Fitting a minibinder to a loop-rich aromatic surface

A site built mostly from loops, with large aromatic rings lying among charged side chains and open backbone groups, posed a double chemical problem. A binder had to cover the rings with nonpolar surface, yet offer partners to the polar groups it displaced water from. Here the site belonged to an SMI1/KNR4 family protein from Actinomycetes, and the binder was a helical minibinder of 71 residues.

The target sequence: MAESEPDLMTLLRRLDDPEWLEWPMGYSRSEAAVPFGRLVFRLESDFGTSCEAERDTQDSSEYGRVIVPAEATVCGTRIVVCLSKFGSLALVSADNPGAFFGTDDAQAEGELDAGDLERVEQAVIGLGYVVVPEELLNLRYDGESRLRPWDKGAWQPSWWDRFFGFF

The starting binder: SEREKEYFRGRFARLFKIVEEFRREFPGLSEEEILRRAVEKYWDKYAEQLLNNFPSREDLFRFIYELFYKQ

Co-folded model of the target and the binder:
């Protein structure tokens, strides 16, 4: 079941604790690794390919990511799944995270197949993750956490920077 | 840092595709002018979304210029 945007926004605000920027209180690296490993295996099986994966990312609110390679997708554009250290949040993107303004945008541009997207989302949800639309993550960050890596220039941080950002 | 450049290079991959197209279309223009035109086209399509990160088109131009064009 996909949650509505107001329900997801409430979740993001609940997860946003200014005392815990890089990982949530009580974060367990070993517990995070288990569903991530299962997700990688599931995606490799579903797409009949090997998937590159990055795990246990340092100095980031992102735990890691797994990549369905371009040659295994209908559109010939890779699919990148990013997993946050917070709240089992997951972000699904075509090409590169943030290259499109949401999966609807990527599909409209012919870079993401609806069947491929459904397959990825079902795998992600089936492993207990919560898929968050990029549209919500792109909203300007208005919480109380201090997002130090983004204090340069005119860039206004977004909720993306809170849960999938680098420090 | 290099992580920041990689992060934003991915986020703006489609802007840079427009830059490449305009570089071919306008071979006599400076890289700065090509970027300015590319930013204008990109902003015209995605202004509502880009306002979440930038107060104006000029702020987006400046951000990209300083991060990727200035050393």
């Amino acid at each position: 079941m996909a949650e509505s945007e107001p329900d997801l926004m409430t979740l993001l605000r609940r997860l946003d604790d200014p005392e815990w920027l890089e990982w949530p209180m009580g974060y367990s690296r070993s517990e995070a690794a288990v569903p991530f490993g299962r997700l990688v295996f599931r995606l490799e099986s579903d797409f009949g390919t090997s998937c590159e994966a990055e795990r246990d990312t340092q100095d980031s609110s992102e735990y890691g990511r797994v990549i369905v390679p371009a040659e295994a997708t209908v559109c010939g554009t890779r699919i990148v799944v990013c997993l946050s250290k917070f709240g089992s949040l997951a972000l699904v993107s075509a090409d590169n995270p943030g290259a499109f303004f949401g999966t609807d945008d990527a599909q409209a541009e012919g870079e993401l197949d609806a069947g491929d997207l459904e397959r990825v989302e079902q795998a992600v949800i089936g492993l207990g993750y919560v898929v968050v639309p990029e549209e919500l993550l792109n909203l300007r960050y208005d919480g109380e956490s201090r997002l130090r890596p983004w204090d340069k220039g005119a860039w206004q941080p977004s909720w993306w920077d809170r849960f999938f950002g680098f420090f | 840092s290099e992580r920041e450049k990689e992060y934003f290079r991915g986020r703006f991959a489609r802007l840079f595709k427009i830059v490449e197209e305009f570089r071919r279309e306008f071979p006599g223009l400076s890289e700065e002018e090509i970027l300015r035109r590319a930013v204008e086209k990109y902003w015209d399509k995605y202004a509502e979304q880009l306002l979440n990160n930038f107060p104006s088109r000029e702020d987006l131009f400046r951000f990209i210029y300083e991060l990727f064009y200035k050393q």

All structures and binding effects described here came from computational prediction, and none was measured in a laboratory.

At the start, the binder's first helix laid Tyr7, Phe8, Arg11 and Phe12 against a target patch formed by Trp150, Trp155, Trp160 and Phe166. Its second helix covered target Phe101, and the following loop and third helix met target Ala154 and Trp155. Each candidate carried one or two swaps in the binder and was compared with the reference, meaning the best design so far.

The first candidate combined F8Y in the first helix with F54Y in the loop, and predicted affinity fell. Binder Phe8 had rested against target Trp150 and Trp155, whereas Tyr8 only grazed target Trp155 and Asp161. Binder Tyr54 kept target Trp155 but lost Ala154. A hydroxyl is costly to bury without a partner, which may have mattered at either position. The starting design remained the reference.

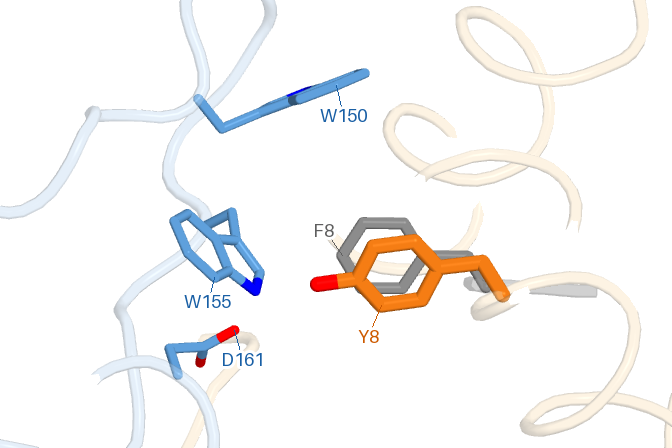
F8Y near target Trp150, Trp155 and Asp161, with the old side chain gray, the new one orange and target residues blue. Here and below, any dashes link polar atoms that lie close in one sampled model; a bond that most other predictions lack is treated as absent in the text.

N53P with F54L was predicted to diminish binding greatly. Binder Asn53, at the end of the second helix, had hydrogen-bonded to the backbone of target Gln156 through both its main chain and its side chain. Proline has neither a backbone NH nor a side-chain amide, and those bonds vanished. Binder Leu54 still met target Ala154 and Trp155, so the proline seemed the likelier cause, though it was not tested alone.

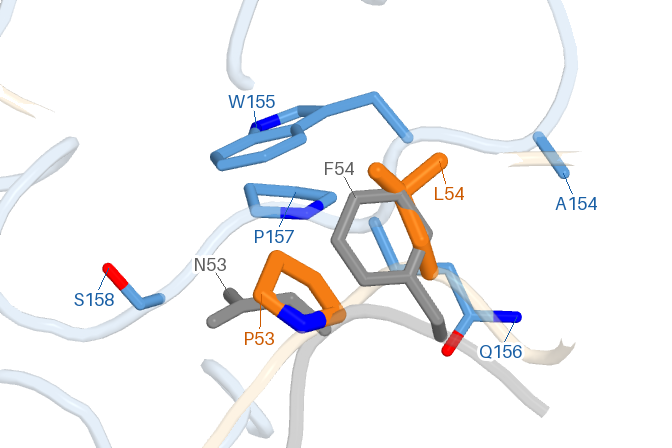
N53P and F54L beside target Ala154, Trp155 and Gln156.

Q49V with P55D was predicted to boost binding. In the binder's loop, Pro55 had only brushed target Ala154, while Asp55 formed a salt bridge with target Arg140. On the second helix, Val49 kept glutamine's contact with target Phe101 using a smaller, nonpolar side chain. Either change could have outweighed the polar links lost elsewhere, from binder Arg14 to target Glu109 and from binder Tyr46 to target Asp105. This candidate became the reference.

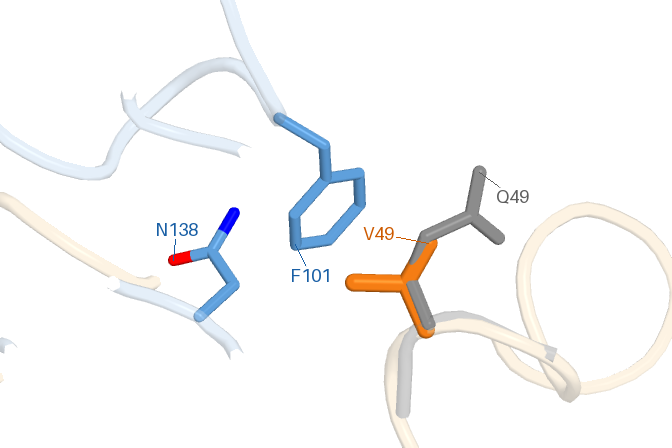
Q49V with target Phe101 and Asn138.

Predicted affinity was far lower after Y42F and L50R, both in the second helix. In the reference, each position lay just at the edge of target Phe101. Binder Phe42 settled against that ring, but Arg50 found no lasting partner, and its neighbour Leu51 lost a backbone hydrogen bond to target Arg140. An unpaired charge beside a nonpolar patch was a plausible cause, although the two effects could not be separated.

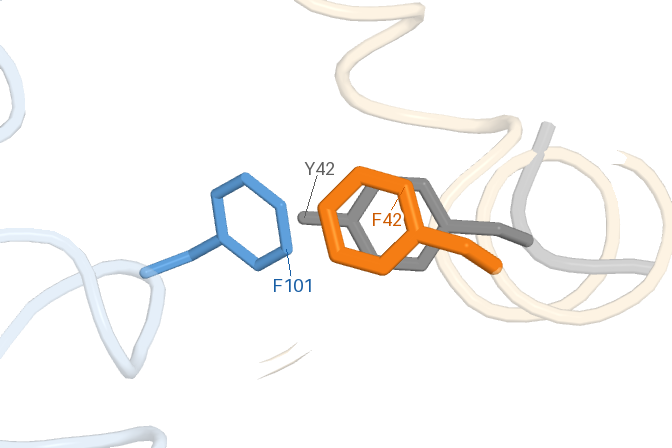
Y42F next to target Phe101.

The candidate carrying Y42R and Y46F was expected to be a much weaker binder. Binder Phe46 leaned on target Phe101 as the tyrosine had, while Arg42 made no stable contact. The first helix also changed partners: binder Tyr7 left target Asp161 and Phe166, and binder Arg3 traded its bond to target Gln58 for a salt bridge with target Glu54, close to the like charge of target Arg65. This suggested a disturbance reaching well beyond the swapped positions.

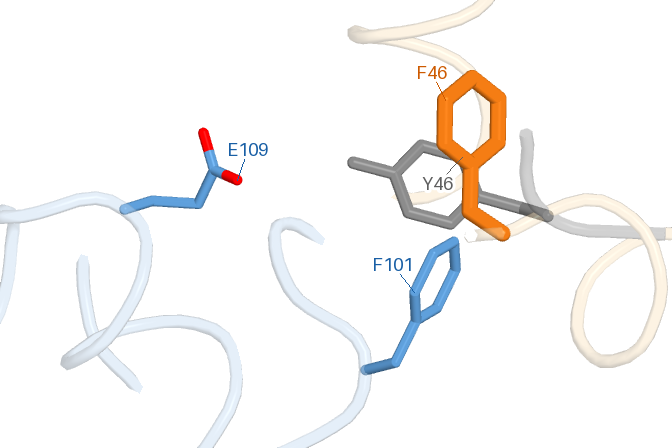
Y46F with target Phe101 and Glu109.

Y7T, a single swap in the first helix, was predicted to be helpful. Binder Tyr7 had touched target Trp150 and Phe166 and hydrogen-bonded to target Trp160 and Asp161. The much smaller threonine lay against Trp160 and Phe166 without those bonds, and binder Arg11 lost a salt bridge to target Asp161. The contacts did not explain the gain, though a compact side chain may have fitted more easily among the rings. Thr7 joined the reference.

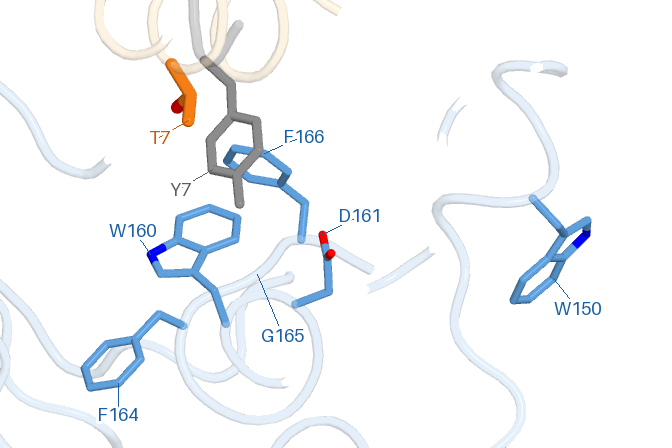
Y7T among target Trp150, Trp160, Asp161 and Phe166.

With F8W and V49T, predicted affinity fell sharply. Both positions kept their partners, binder Trp8 on target Trp155 and binder Thr49 on target Phe101, but binder Phe12 lost its hold on Trp155. The larger indole may have crowded that neighbour away, or the threonine hydroxyl may have suited the phenyl ring poorly. Neither swap was kept.

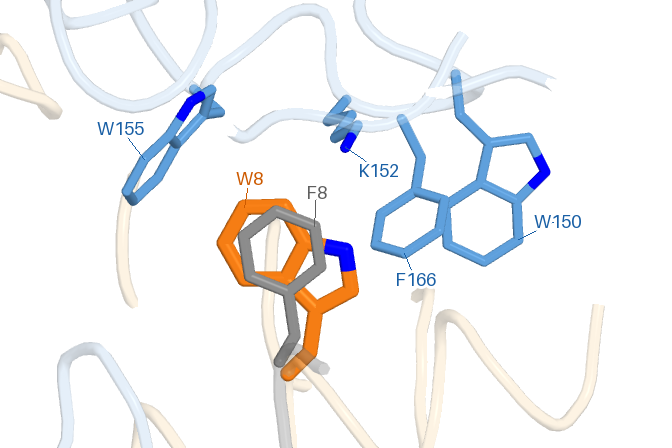
F8W near target Trp150, Lys152, Trp155 and Phe166.

R11T together with F54W was predicted to be very harmful. The long side chain of binder Arg11 had stretched across target Gly98 and Trp155, whereas threonine scarcely reached Gly98. Binder Trp54 retained target Ala154 and Trp155, yet binder Thr7 and Phe12 both lost their aromatic partners. Shorter reach at position 11 or added bulk at position 54 could have unseated the first helix.

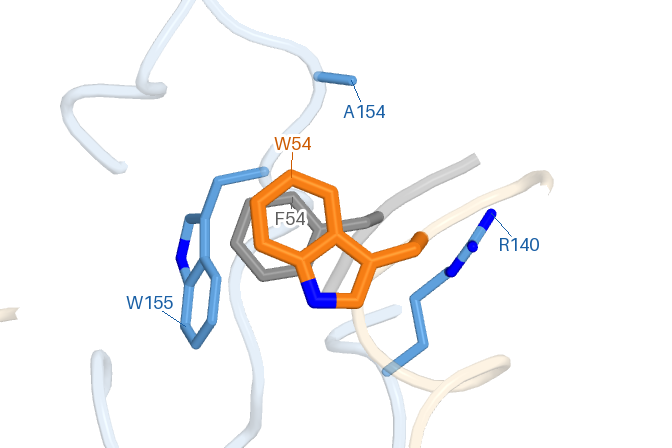
F54W with target Arg140, Ala154 and Trp155.

D59N, in the third helix, left predicted affinity about the same. Binder Asn59 sat against target Ala154 just as the aspartate had, and binder Glu66 gained a contact with target Lys152. The two side chains have similar shapes, so the charge at position 59 appeared to matter little. The reference kept its aspartate.

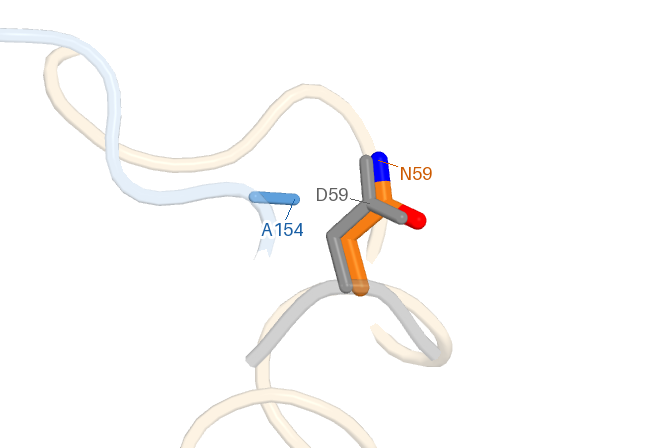
D59N beside target Ala154.

Pairing V49H with N53I gave a much lower predicted affinity. Binder His49 still met target Phe101. Binder Ile53 preserved the contact with target Trp155 and the main-chain bond to target Gln156, but its hydrocarbon side chain could not replace the bond from asparagine's amide. Binder Asn52 also lost its bond to the backbone of target Asn138, and binder Thr7 left its rings. The result fitted a need for the amide, though histidine may have shared the blame.

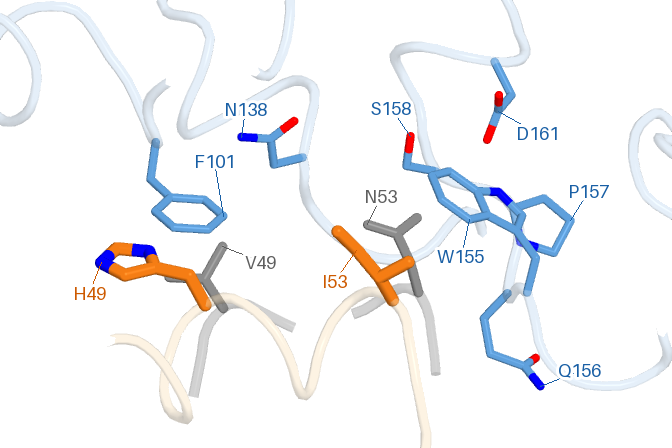
N53I and V49H with target Phe101, Asn138, Trp155 and Gln156.

F12N and R14Y, both in the first helix, were predicted to diminish binding severely. Binder Phe12 had pressed on target Trp155, while asparagine only skimmed target Gly98. Binder Arg14 had bonded to the backbone of target Ala99, lain against Phe100 and paired with Asp105, and tyrosine held none of these. New polar links, from binder Glu4 to target Trp150 and binder Arg11 to target Asp161, apparently could not compensate.

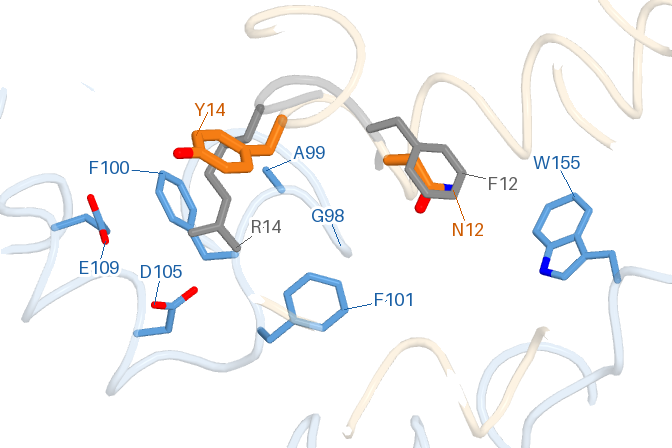
R14Y and F12N near target Gly98, Ala99, Phe100, Asp105 and Trp155.

L51I, in the second helix, was predicted to be harmless but brought no clear gain. This binder position bonded to target Arg140 through its backbone both before and after, which probably explained why a similar side chain was tolerated. Binder Asn52 gained contact with target Arg140, while binder Thr7 lost target Trp160. Leucine stayed in the reference.

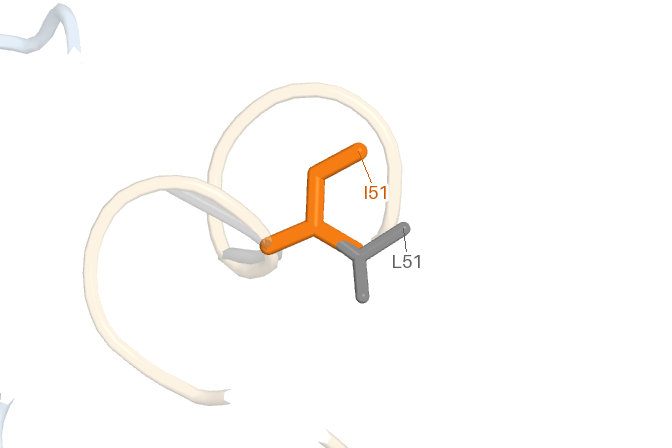
L51I, with no target residue near enough to be drawn.

Predicted affinity fell steeply with the charge reversals E4R and R14E. Binder Glu4 had touched target Phe166, and Arg4 bonded to that residue's backbone while meeting target Trp150. Binder Glu14, however, lost the arginine's salt bridge, hydrogen bond and packing, keeping only a faint touch on target Ala99. An acid near target Asp105 was probably unfavorable. Both candidates that removed Arg14 had now fared badly, although each carried another swap.

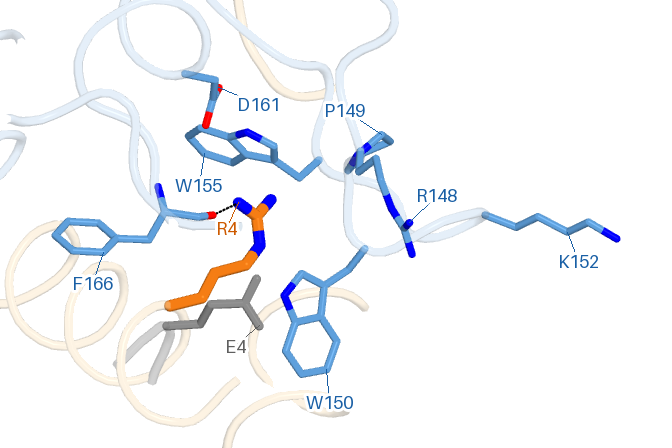
E4R among target Arg148, Trp150, Lys152 and Phe166.

The candidate with E4V and Y46F was expected to be a stronger binder. Binder Val4 stayed on target Phe166 and binder Phe46 on target Phe101, so each swap removed a polar group while keeping an aromatic partner, perhaps lowering the cost of shedding water. Binder Asn52 gained a bond to the backbone of target Arg140, and binder Thr7 lost target Trp160. Neither swap could be credited alone, and both entered the reference. In hindsight, Y42R became the likelier culprit in the earlier pairing with Y46F.

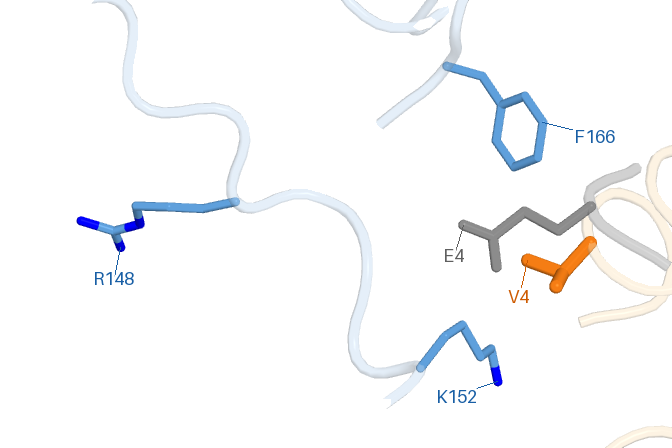
E4V with target Arg148, Lys152 and Phe166.

N53Y was predicted to be harmful. Binder Tyr53 kept target Trp155 and the main-chain bond to target Gln156, and it added contact with target Ser158 and a hydrogen bond to target Asn138. However, the side-chain bond to the Gln156 backbone disappeared, as did the bond from binder Asn52 to the backbone of target Arg140. Every replacement of Asn53 had lost that side-chain bond, suggesting that it was worth more than extra contact area.

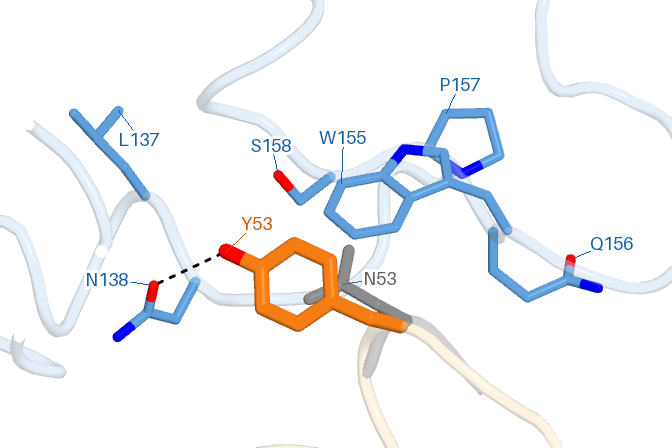
N53Y beside target Asn138, Trp155, Gln156 and Ser158.

After D55N, predicted affinity was essentially unchanged. The salt bridge from binder Asp55 to target Arg140 became a hydrogen bond, and binder Phe63 lost contact with target Lys152. A neutral polar partner for the arginine seemed to serve about as well as a charged one. The reference retained Asp55.

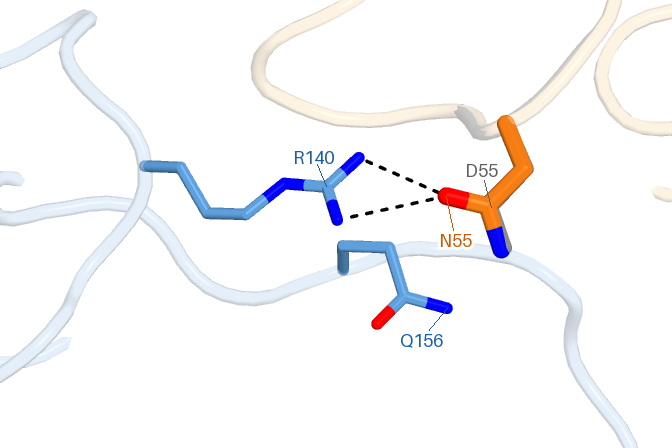
D55N with target Arg140 and Gln156.

The best design overall carried E4V, Y7T, Y46F, Q49V and P55D. Its predicted affinity was far higher than that of the starting binder, and its interface was modelled with confidence.

Its sequence: SERVKETFRGRFARLFKIVEEFRREFPGLSEEEILRRAVEKYWDKFAEVLLNNFDSREDLFRFIYELFYKQ

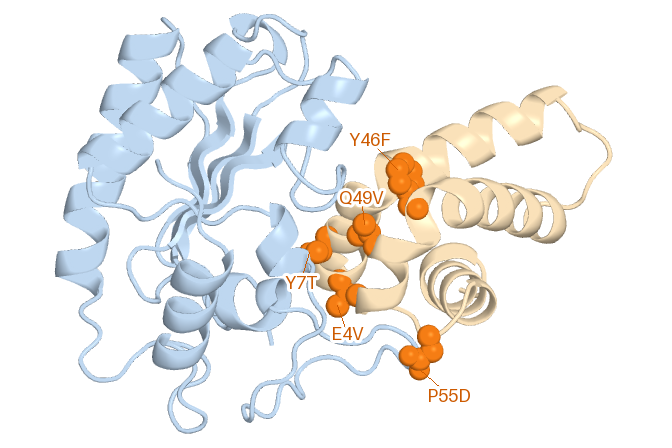
The whole final complex, with the target pale blue, the binder pale orange and the side chains that differ from the start as orange spheres.

Taken together, the predictions favored a binder that surrounded target Trp155 with phenylalanines at positions 8, 12, 54 and 63 and the long side chain of Arg11. They favored compact residues, binder Val4 and Thr7, against target Phe166, and a nonpolar face of binder Phe46, Val49 and Leu50 over target Phe101. The preferred polar anchors were binder Arg14 for target Asp105 and the Ala99 backbone, binder Asn53 for the backbone of target Gln156, and aspartate or asparagine at position 55 for target Arg140.

The predictions disfavored replacing binder Asn53 and, on the less certain evidence of paired swaps, removing Arg11, Phe12 or Arg14, enlarging the side chains at positions 8 and 54, or placing charged or polar residues at 42, 49 and 50. In these models the target was best served by nonpolar side chains sized to its rings, bordered by polar groups that each had a definite partner.